# A minibinder against a conjugal transfer protein from Microbacterium

The starting design is a helical minibinder of 94 residues, and its target is a conjugal transfer protein from Microbacterium, or possibly one domain of it.

Target sequence: MIRAEDVAATLERGRRNAEVRMTETVEVGTFKDDVDSDGAPIRVPVVTRYSGIGRIKYESLTLTDTDKSAQVVAVQRPLLSIPVTSPRLHDGDEVKVTASASDGLLVDRTYSVEGAPQAGQTTSHRYPLKELS

Starting design: SEYEEDEREFERFFEEVARRIRRRGVRRRRDVLRVMKEVKDEGGLDMDEDDADFLIEYVKHEFKKEGEEDEELEVEDLIRRLERFMERLIEALR

Predicted starting complex, target first:
């Protein structure tokens, strides 16, 4: 006879399932240019707002050019998902992918957080991204 | 609450499920779950797949507590049960 606890338990399972899909490791915050011991350019963290698991997912957006034609254009937009226990990210925060179990081509890519999340915050915190590199 | 927009998404999802089960005359718990998966897979409600998976698992667990997945119920009884599940969920999120 535990009805409120049943919802909470199911929600925790949903959040854990979302975390299973977070196959990237990301560093989020502000960075600055620096050099390593060999003089090669690197980006070093200044403020780290979040460091941990995440998911980089490209979602398709369908855009219709209404100016001259009824042409349909598909656009891929990156979206970051991180655990609900994570700190809130800020517009303009930089995101660096440091590892990926699902796609090694994501490693060393960088993004910026674009705006604030509007919906889809129940199982993970989700942020639209703009690709920087 | 911090989930206010998600609550609206959930309401739209359950409303679409109810519409389909009423139209098709769905009378079994497992067929309700099949309809929920169809709504998720079609993607017309612009809901994140992980949130949709959570809703499906939530209803699945509630149904398991009620009875057999193959039990035939009245269509409107199934809809009322889904509405109560949604109401409990929204209350728990607040």
């Amino acid at each position: 006879m535990i009805r409120a606890e049943d919802v909470a338990a199911t929600l925790e399972r949903g959040r854990r399932n979302a975390e299973v899909r977070m196959t990237e490791t990301v560093e989020v915050g502000t960075f600055k240019d620096d050099v390593d011991s060999d003089g090669a350019p690197i980006r070093v963290p200044v403020v780290t707002r979040y460091s941990g698991i995440g998911r980089i997912k490209y979602e398709s957006l369908t855009l219709t050019d209404t100016d001259k034609s009824a042409q349909v254009v598909a656009v891929q937009r990156p979206l970051l998902s991180i655990p609900v226990t994570s700190p809130r990210l800020h517009d303009g925060d930089e995101v660096k992918v440091t590892a990926s179990a699902s796609d090694g081509l994501l490693v060393d890519r960088t993004y910026s957080v674009e705006g604030a999340p509007q919906a889809g915050q129940t199982t993970s915190h989700r942020y639209p991204l703009k690709e920087l590199s | 609450s911090e989930y206010e927009e998600d609550e609206r998404e959930f309401e739209r999802f359950f409303e679409e499920v109810a519409r389909r089960i009423r139209r098709r005359g769905v009378r079994r718990r497992r067929d309700v779950l099949r309809v929920m998966k169809e709504v998720k897979d079609e993607g017309g409600l612009d809901m994140d797949e992980d949130d949709a998976d959570f809703l499906i698992e939530y209803v699945k667990h509630e149904f398991k507590k009620e009875g057999e997945e193959d039990e035939e119920l009245e269509v409107e009884d199934l809809i009322r049960r889904l509405e109560r599940f949604m109401e409990r969920l929204i209350e728990a999120l607040r």

The binder's first helix and the loop before it lie along the target's loop from A119 to T122. Its third helix presents acidic residues to the target's R21, R55 and R126, and rests F54 and Y58 against a target helix carrying V7, T10 and L11. The fourth helix reaches the same target helix through A92.

All structures and effects here are computed, not measured, with each effect drawn from a comparison of predicted interfaces. Every design is made from the best one so far, called the working design, and swaps always name binder residues.

## Design 1: A92Y

The binder's A92, in the fourth helix, touches only the target's V7. Against the target, A92Y makes for a better predicted binder. The tyrosine spreads over the target's A4, V7 and A8, probably covering nonpolar surface that a methyl group cannot reach. This becomes the working design.

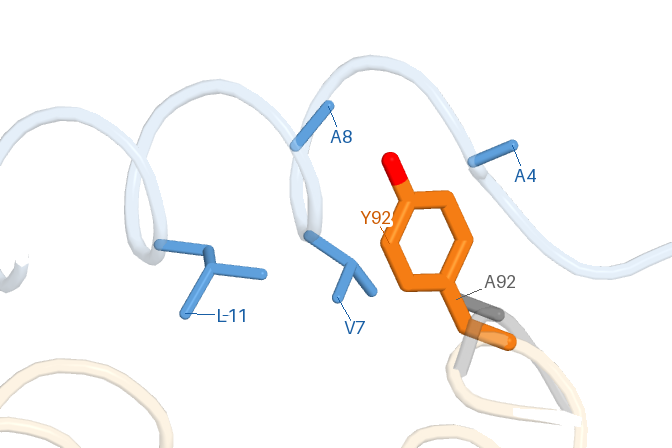
A92Y beside the target's A4, V7, A8 and L11, with the old side chain gray, the new one orange and target residues blue. In every panel, a dashed line is a polar contact in that particular model; a bond that most other predictions lack is treated as absent in the text.

## Design 2: D6T + M47V + I79V + R88A

The binder's D6 hydrogen-bonds to the target's backbone from G120 to T122 and to the T122 side chain. Its R88 leans on the target's I2, while M47 and I79 have no lasting contact. For the four swaps together, predicted binding holds about steady. Threonine keeps only a contact with T122, and alanine still reaches I2. The lost hydrogen bonds may be offset elsewhere, but the effects cannot be separated. None of the swaps is kept.

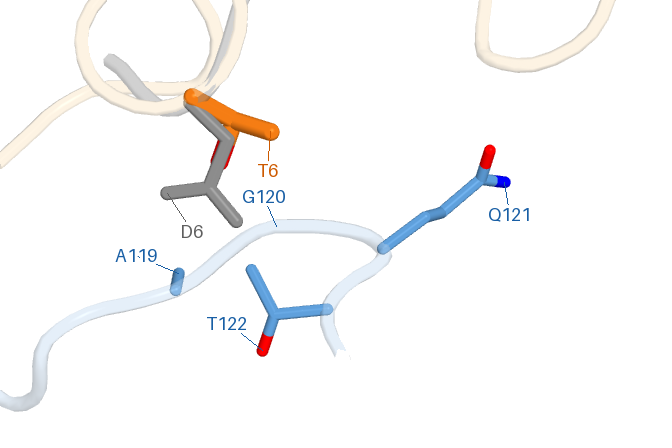
D6T beside the target's A119, G120, Q121 and T122.

## Design 3: D50F

In the third helix, D50 lies against the target's A18 and forms a salt bridge with R21. With D50F in place, the target is predicted to be engaged less well than by the working design. The ring meets A18, R21 and R55, but the salt bridge goes, as does the one from the binder's D51 to the target's R126. In this setting, the added packing apparently fails to repay those losses.

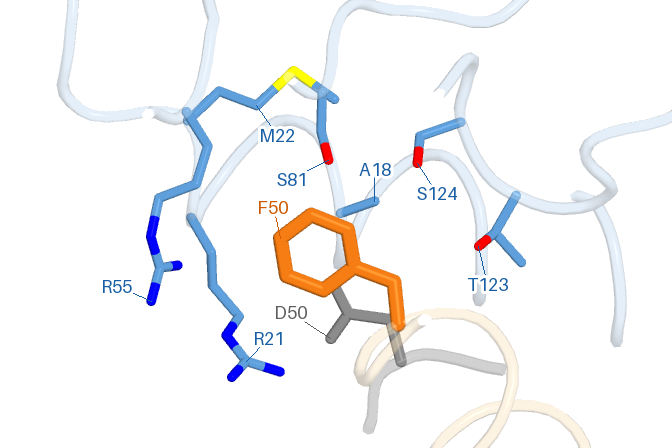
D50F among target residues including A18, R21 and R55.

## Design 4: D6L

The binder's D6, in the first helix, is hydrogen-bonded to the target's G120 to T122 loop. D6L makes for a worse predicted binder. Leucine merely grazes G120 and T122, and the binder's Y3 loses its hydrogen bond to the target's R15. Exposed backbone offers polar partners, which a hydrocarbon side chain probably leaves unsatisfied.

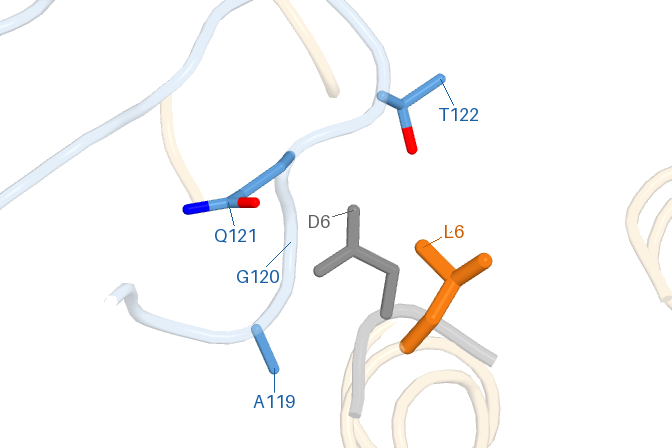
D6L beside the target's loop from A119 to T122.

## Design 5: E5D + E49A + F54Y + Y58E

The binder's E5 rests on the target's A119, and E49 pairs with R21 and R55. Its F54 covers the target's T10, L11, T122 and T123, and Y58 touches V7. For this combination, predicted binding is far lower. The binder shifts, positions 5 and 49 lose their contacts, and the new Y54 misses T123, although E58 reaches V7 and T10. With salt bridges and an aromatic ring removed together, no single swap can be blamed.

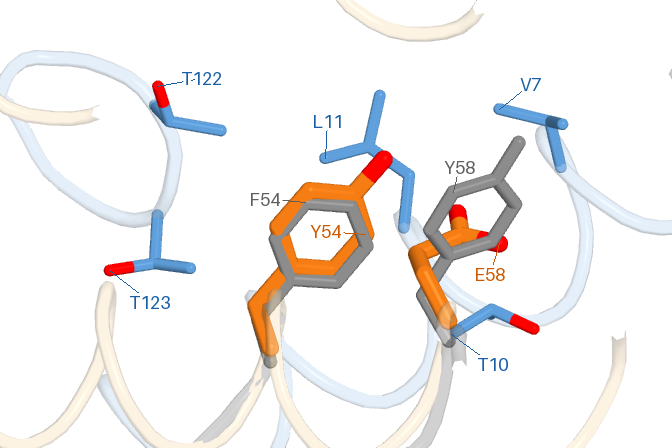
F54Y and Y58E beside the target's V7, T10, L11, T122 and T123.

## Design 6: D6S

This swap puts a small hydroxyl side chain where the binder's D6 bonds to the target's G120, Q121 and T122. With D6S in place, predicted engagement is weaker than in the working design. Serine only brushes the loop, and the binder's Y3 again lets go of the target's R15. Polarity alone seems insufficient to replace the carboxylate, though threonine is tolerated alongside the other swaps of design 2.

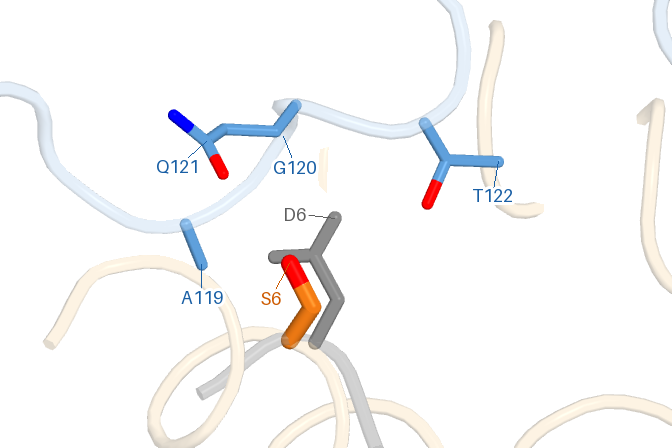
D6S with the target's A119, G120, Q121 and T122.

## Design 7: Y58R

Y58, in the binder's third helix, sits against the target's V7. Against the target, Y58R makes for a worse predicted binder. Arginine keeps that contact and adds hydrogen bonds to the target's T10 and D6 backbone, but the binder's Y3, E5 and D6 each lose a contact. A flexible, charged chain may seat the binder less well than a flat ring does.

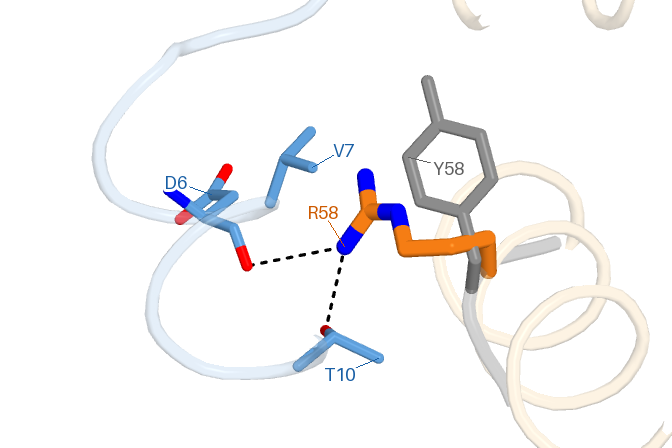
Y58R beside the target's D6, V7 and T10.

## Design 8: Y58E

Here the ring of Y58, which touches the target's V7, gives way to an acid. For Y58E, predicted binding is far lower. No reliable placement of the binder emerges, so new contacts cannot be read. A carboxylate plausibly sits badly beside nonpolar V7 and near the target's acidic D6. This swap could be enough to explain design 5.

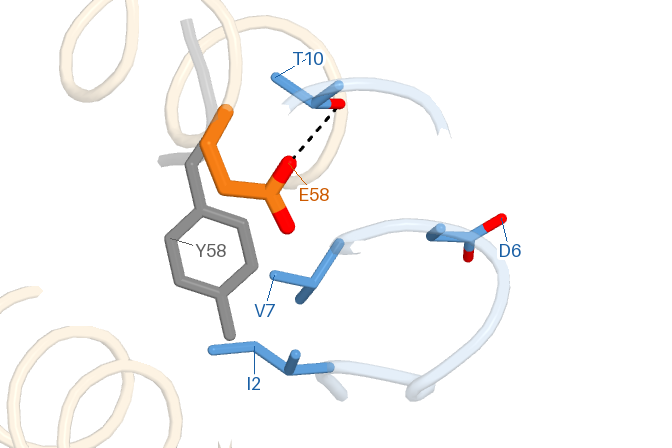
Y58E with the target's I2, D6, V7 and T10.

## Design 9: F10T

The binder's F10 extends from the first helix to the target's T122. With F10T in place, the target is predicted to be held less well than by the working design. Threonine makes no lasting contact, and the binder's Y3 and D6 also lose interactions with T122. The large ring probably supports its neighbours against this loop.

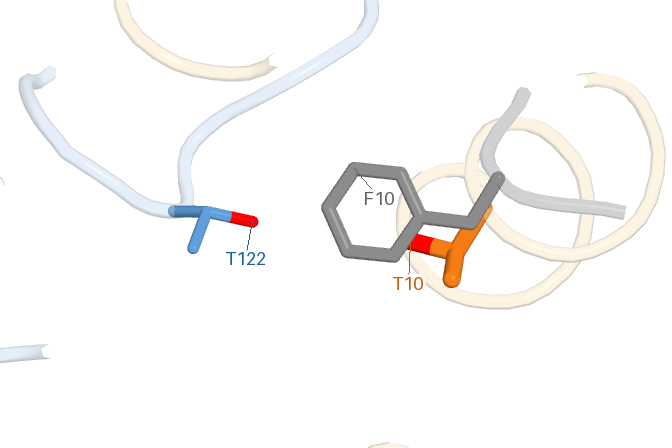
F10T beside the target's T122.

## Design 10: D50F + E57D + K65L + R88A

The binder's D50 meets the target's A18 and R21, and E57 just brushes T10. Its K65 forms a salt bridge with the target's D6, and R88 touches I2. Together, these swaps make for a better predicted binder.

F50 lies on the target's A18, R21 and R55, and D57 gains a salt bridge to R13. L65 only skims the target's D6, while A88 stays on I2. The binder's D51 adds a backbone hydrogen bond to T123 but loses its salt bridge to R126. Since D50F alone is unfavorable, its companions seem to compensate for it or alter its fit, though none can be credited individually. All four enter the working design.

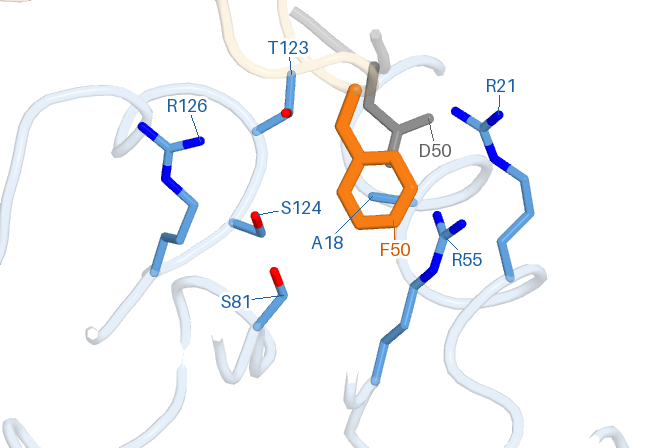
D50F among target residues including A18, R21, R55 and S81.

## Design 11: F54I

F54, in the third helix, spans the target's T10, L11 and T123. For F54I, predicted binding is lower. Isoleucine retains only T123, and the binder's E49 loses salt bridges to R21 and K57. The shorter, branched side chain is still hydrophobic but appears unable to bridge the target's helix and loop.

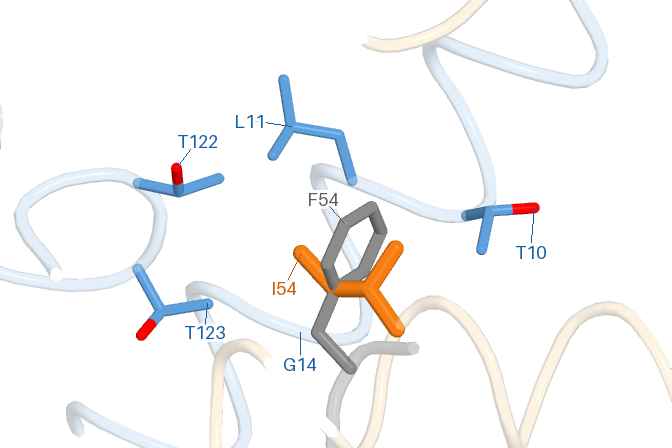
F54I beside the target's T10, L11, G14, T122 and T123.

## Design 12: E5I

The binder's E5, in the first helix, lies against the target's A119. With E5I in place, predicted engagement falls far below that of the working design. Isoleucine touches T122 instead, the binder's Y3 leaves the target's R15 for R88, H125 and Y127, and the binder's D6 loses its bond to G120. The nonpolar side chain seems to favor a different, poorer seating of this end of the binder.

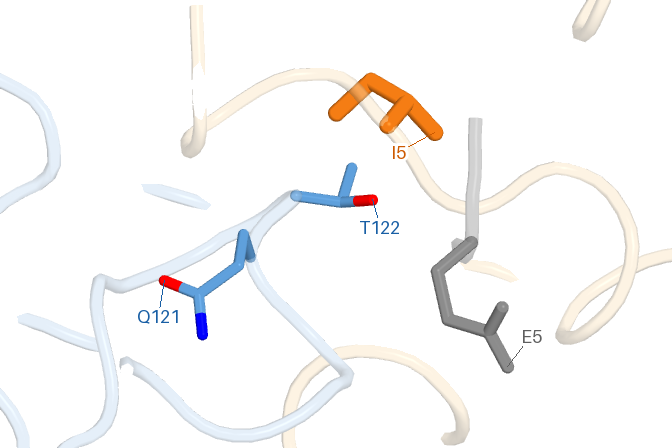
E5I near the target's Q121 and T122, with the old binder laid onto the new pose.

## Design 13: E49D

Near the start of the third helix, E49 forms salt bridges with the target's R21, R55 and K57. Against the target, E49D makes for a better predicted binder. Aspartate keeps R55 and K57 and gives up R21, so the contacts alone do not explain the gain. A shorter acid may pay less to be held in place, or suit the start of a helix better. The swap joins the working design.

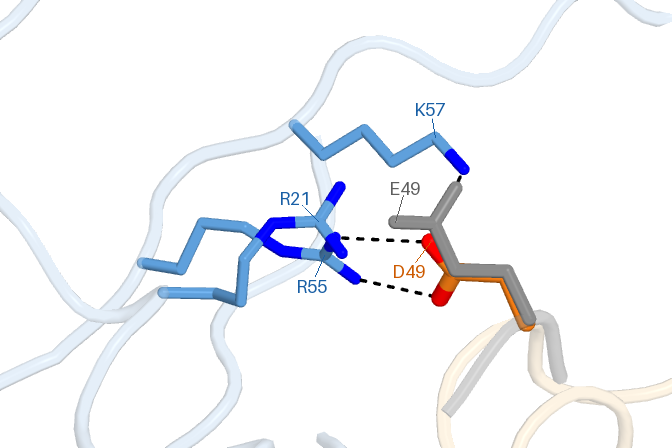
E49D beside the target's R21, R55 and K57.

## Design 14: E5N + D51K + Y58R + E62D

The binder's E5 touches the target's A119, D51 hydrogen-bonds to T123, and Y58 covers V7 and T10. Its E62 rests on the target's I2, close to the like-charged D6. For this set, predicted binding is far lower, and the binder finds no dependable position. Y58R is already unfavorable alone, and a lysine at 51 may be repelled by the target's arginines, but each swap's share is unknown.

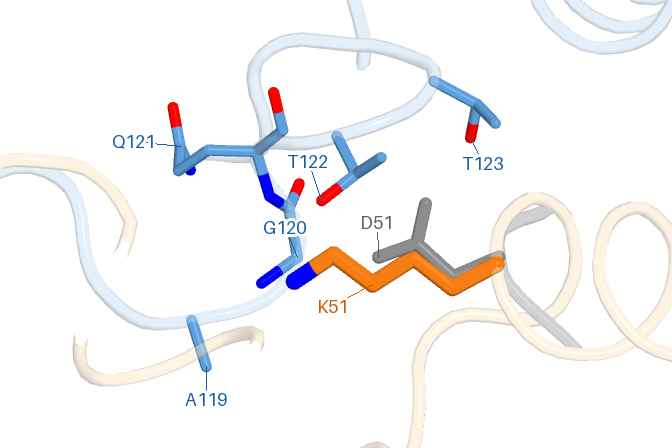
D51K near the target's A119 to T123, with the variant laid onto the earlier design's pose.

## Design 15: F54E

This swap places an acid where F54 covers the target's T10, L11 and T123. With F54E in place, the target is predicted to be engaged far less well than by the working design. How the binder would sit is left uncertain. Glutamate removes the ring, as isoleucine does, and probably adds the cost of taking a charge out of water next to L11.

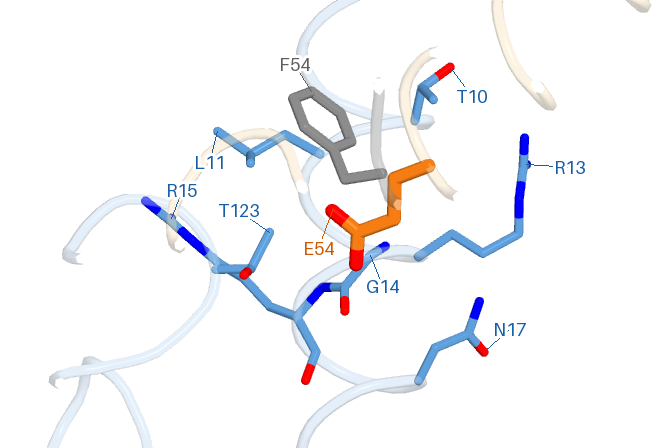
F54E among target residues including T10, L11 and T123, with the variant laid onto the earlier design's pose.

## Design 16: M47Y

M47, in the loop before the binder's third helix, makes only glancing contact with the target's R126. M47Y makes for a far worse predicted binder. Tyrosine finds no lasting partner, while the binder's D48, F50 and D51 lose contacts with G120, S81 and T123, respectively. The effect looks indirect, perhaps because the ring reshapes the loop that positions these residues.

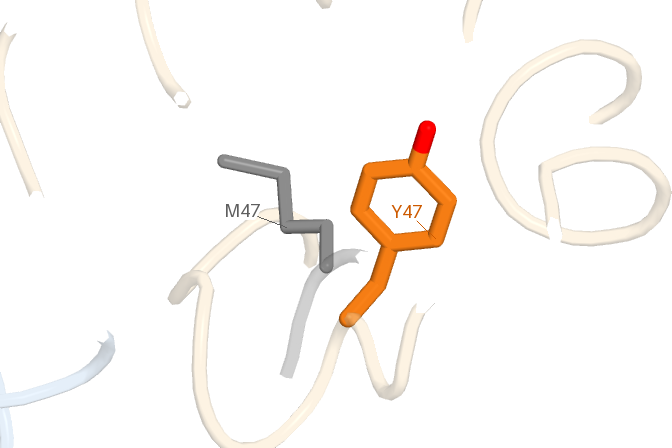
M47Y with the old binder laid onto the new pose and no target residue close enough to be drawn.

## Design 17: Y58L

In the working design, Y58 lies across the target's V7 and T10. For Y58L, predicted binding is far lower. Leucine touches the same residues, so its own contacts do not explain the drop, but the binder's Y3, F50 and D51 lose interactions elsewhere. Taken with the arginine and glutamate results, this suggests that tyrosine's size and shape help set the whole binder in place.

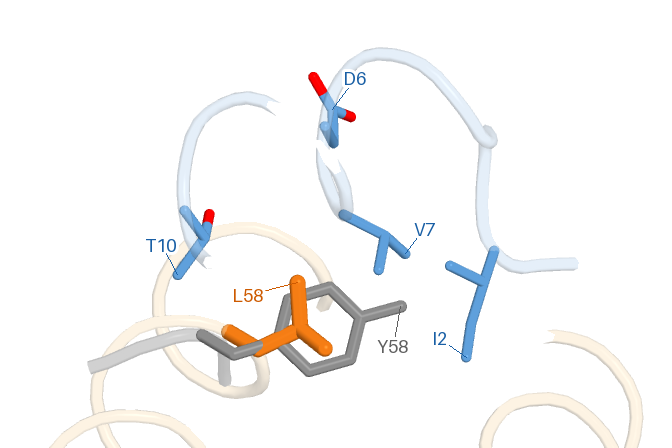
Y58L beside the target's I2, D6, V7 and T10.

## Design 18: Y92M

The binder's Y92 now covers the target's A4, V7, A8 and L11. With Y92M in place, predicted engagement is far weaker than in the working design. Methionine keeps all but A4, while the binder's Y58 comes off V7 and its F85 and L89 move onto it. A broad, rigid ring seems to organize this patch better than either methionine or the original alanine.

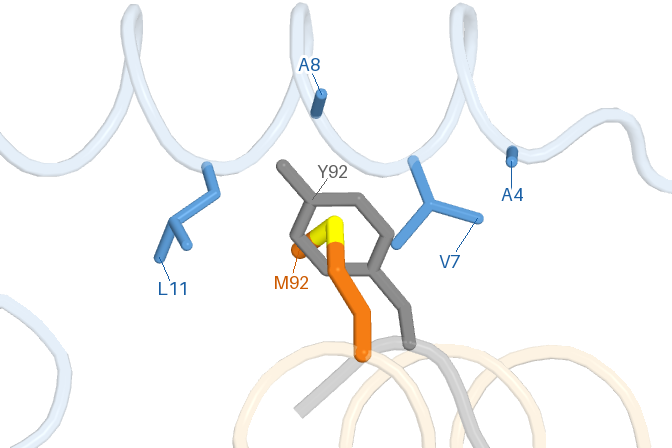
Y92M beside the target's A4, V7, A8 and L11.

## Design 19: H61E

H61, in the third helix, lightly brushes the target's T10 and R13. Against the target, H61E makes for a worse predicted binder. Glutamate gains a salt bridge to R13, so the contacts give no clear reason for the decline. The binder's D57 already pairs with that arginine, and a second acid may bring more repulsion than benefit.

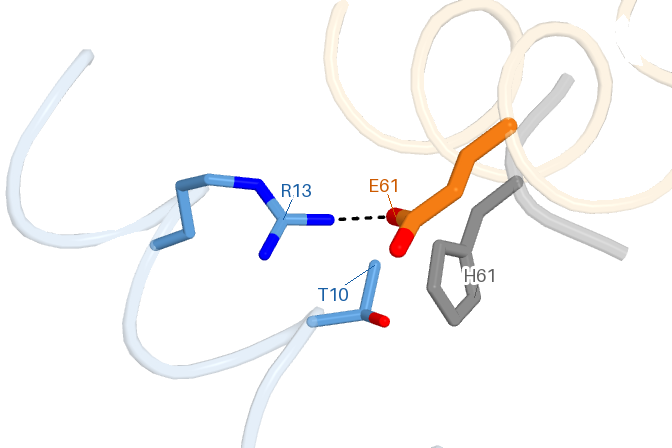
H61E beside the target's T10 and R13.

## The final design and what the target favors

The best overall is design 13, which carries E49D + D50F + E57D + K65L + R88A + A92Y. It is predicted to bind far better than the starting design, with a confidently modelled interface.

Final design: SEYEEDEREFERFFEEVARRIRRRGVRRRRDVLRVMKEVKDEGGLDMDDFDADFLIDYVKHEFKLEGEEDEELEVEDLIRRLERFMEALIEYLR

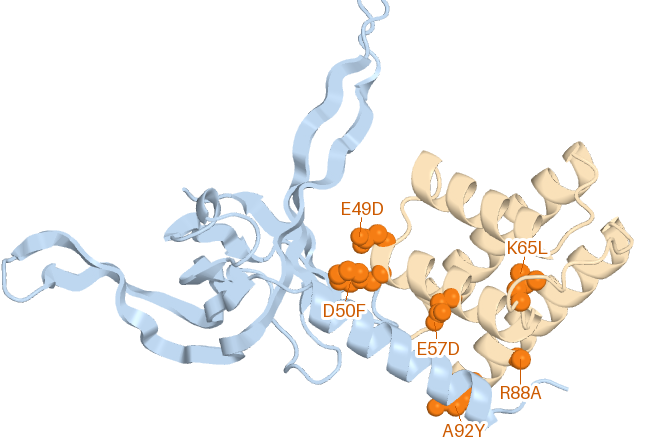
The final complex, with the target pale blue, the binder pale orange and side chains that differ from the start shown as orange spheres.

The predictions favor aromatic side chains along the target helix from A4 to L11: phenylalanine at binder position 54 and tyrosine at 58 and 92. Aliphatic replacements fare worse at all three, even when they touch much the same residues.

At the target's A119 to T123 loop, they favor keeping the binder's hydrogen-bonding D6 and D51, with E5 and F10 alongside and Y3 reaching the target's R15. On the basic surface, the preferred design sets its D49 against the target's R55 and K57, D48 against R126, and D57 against R13. Phenylalanine at 50 is supported only together with the swaps at 57, 65 and 88.

The changes to avoid, by these predictions, are charges at 54 or 58, isoleucine at 5, leucine or serine at 6, threonine at 10, tyrosine at 47 and an extra acid at 61. A new salt bridge or hydrogen bond is no guarantee of better predicted binding, and a swap is best judged by how the whole interface sits afterward.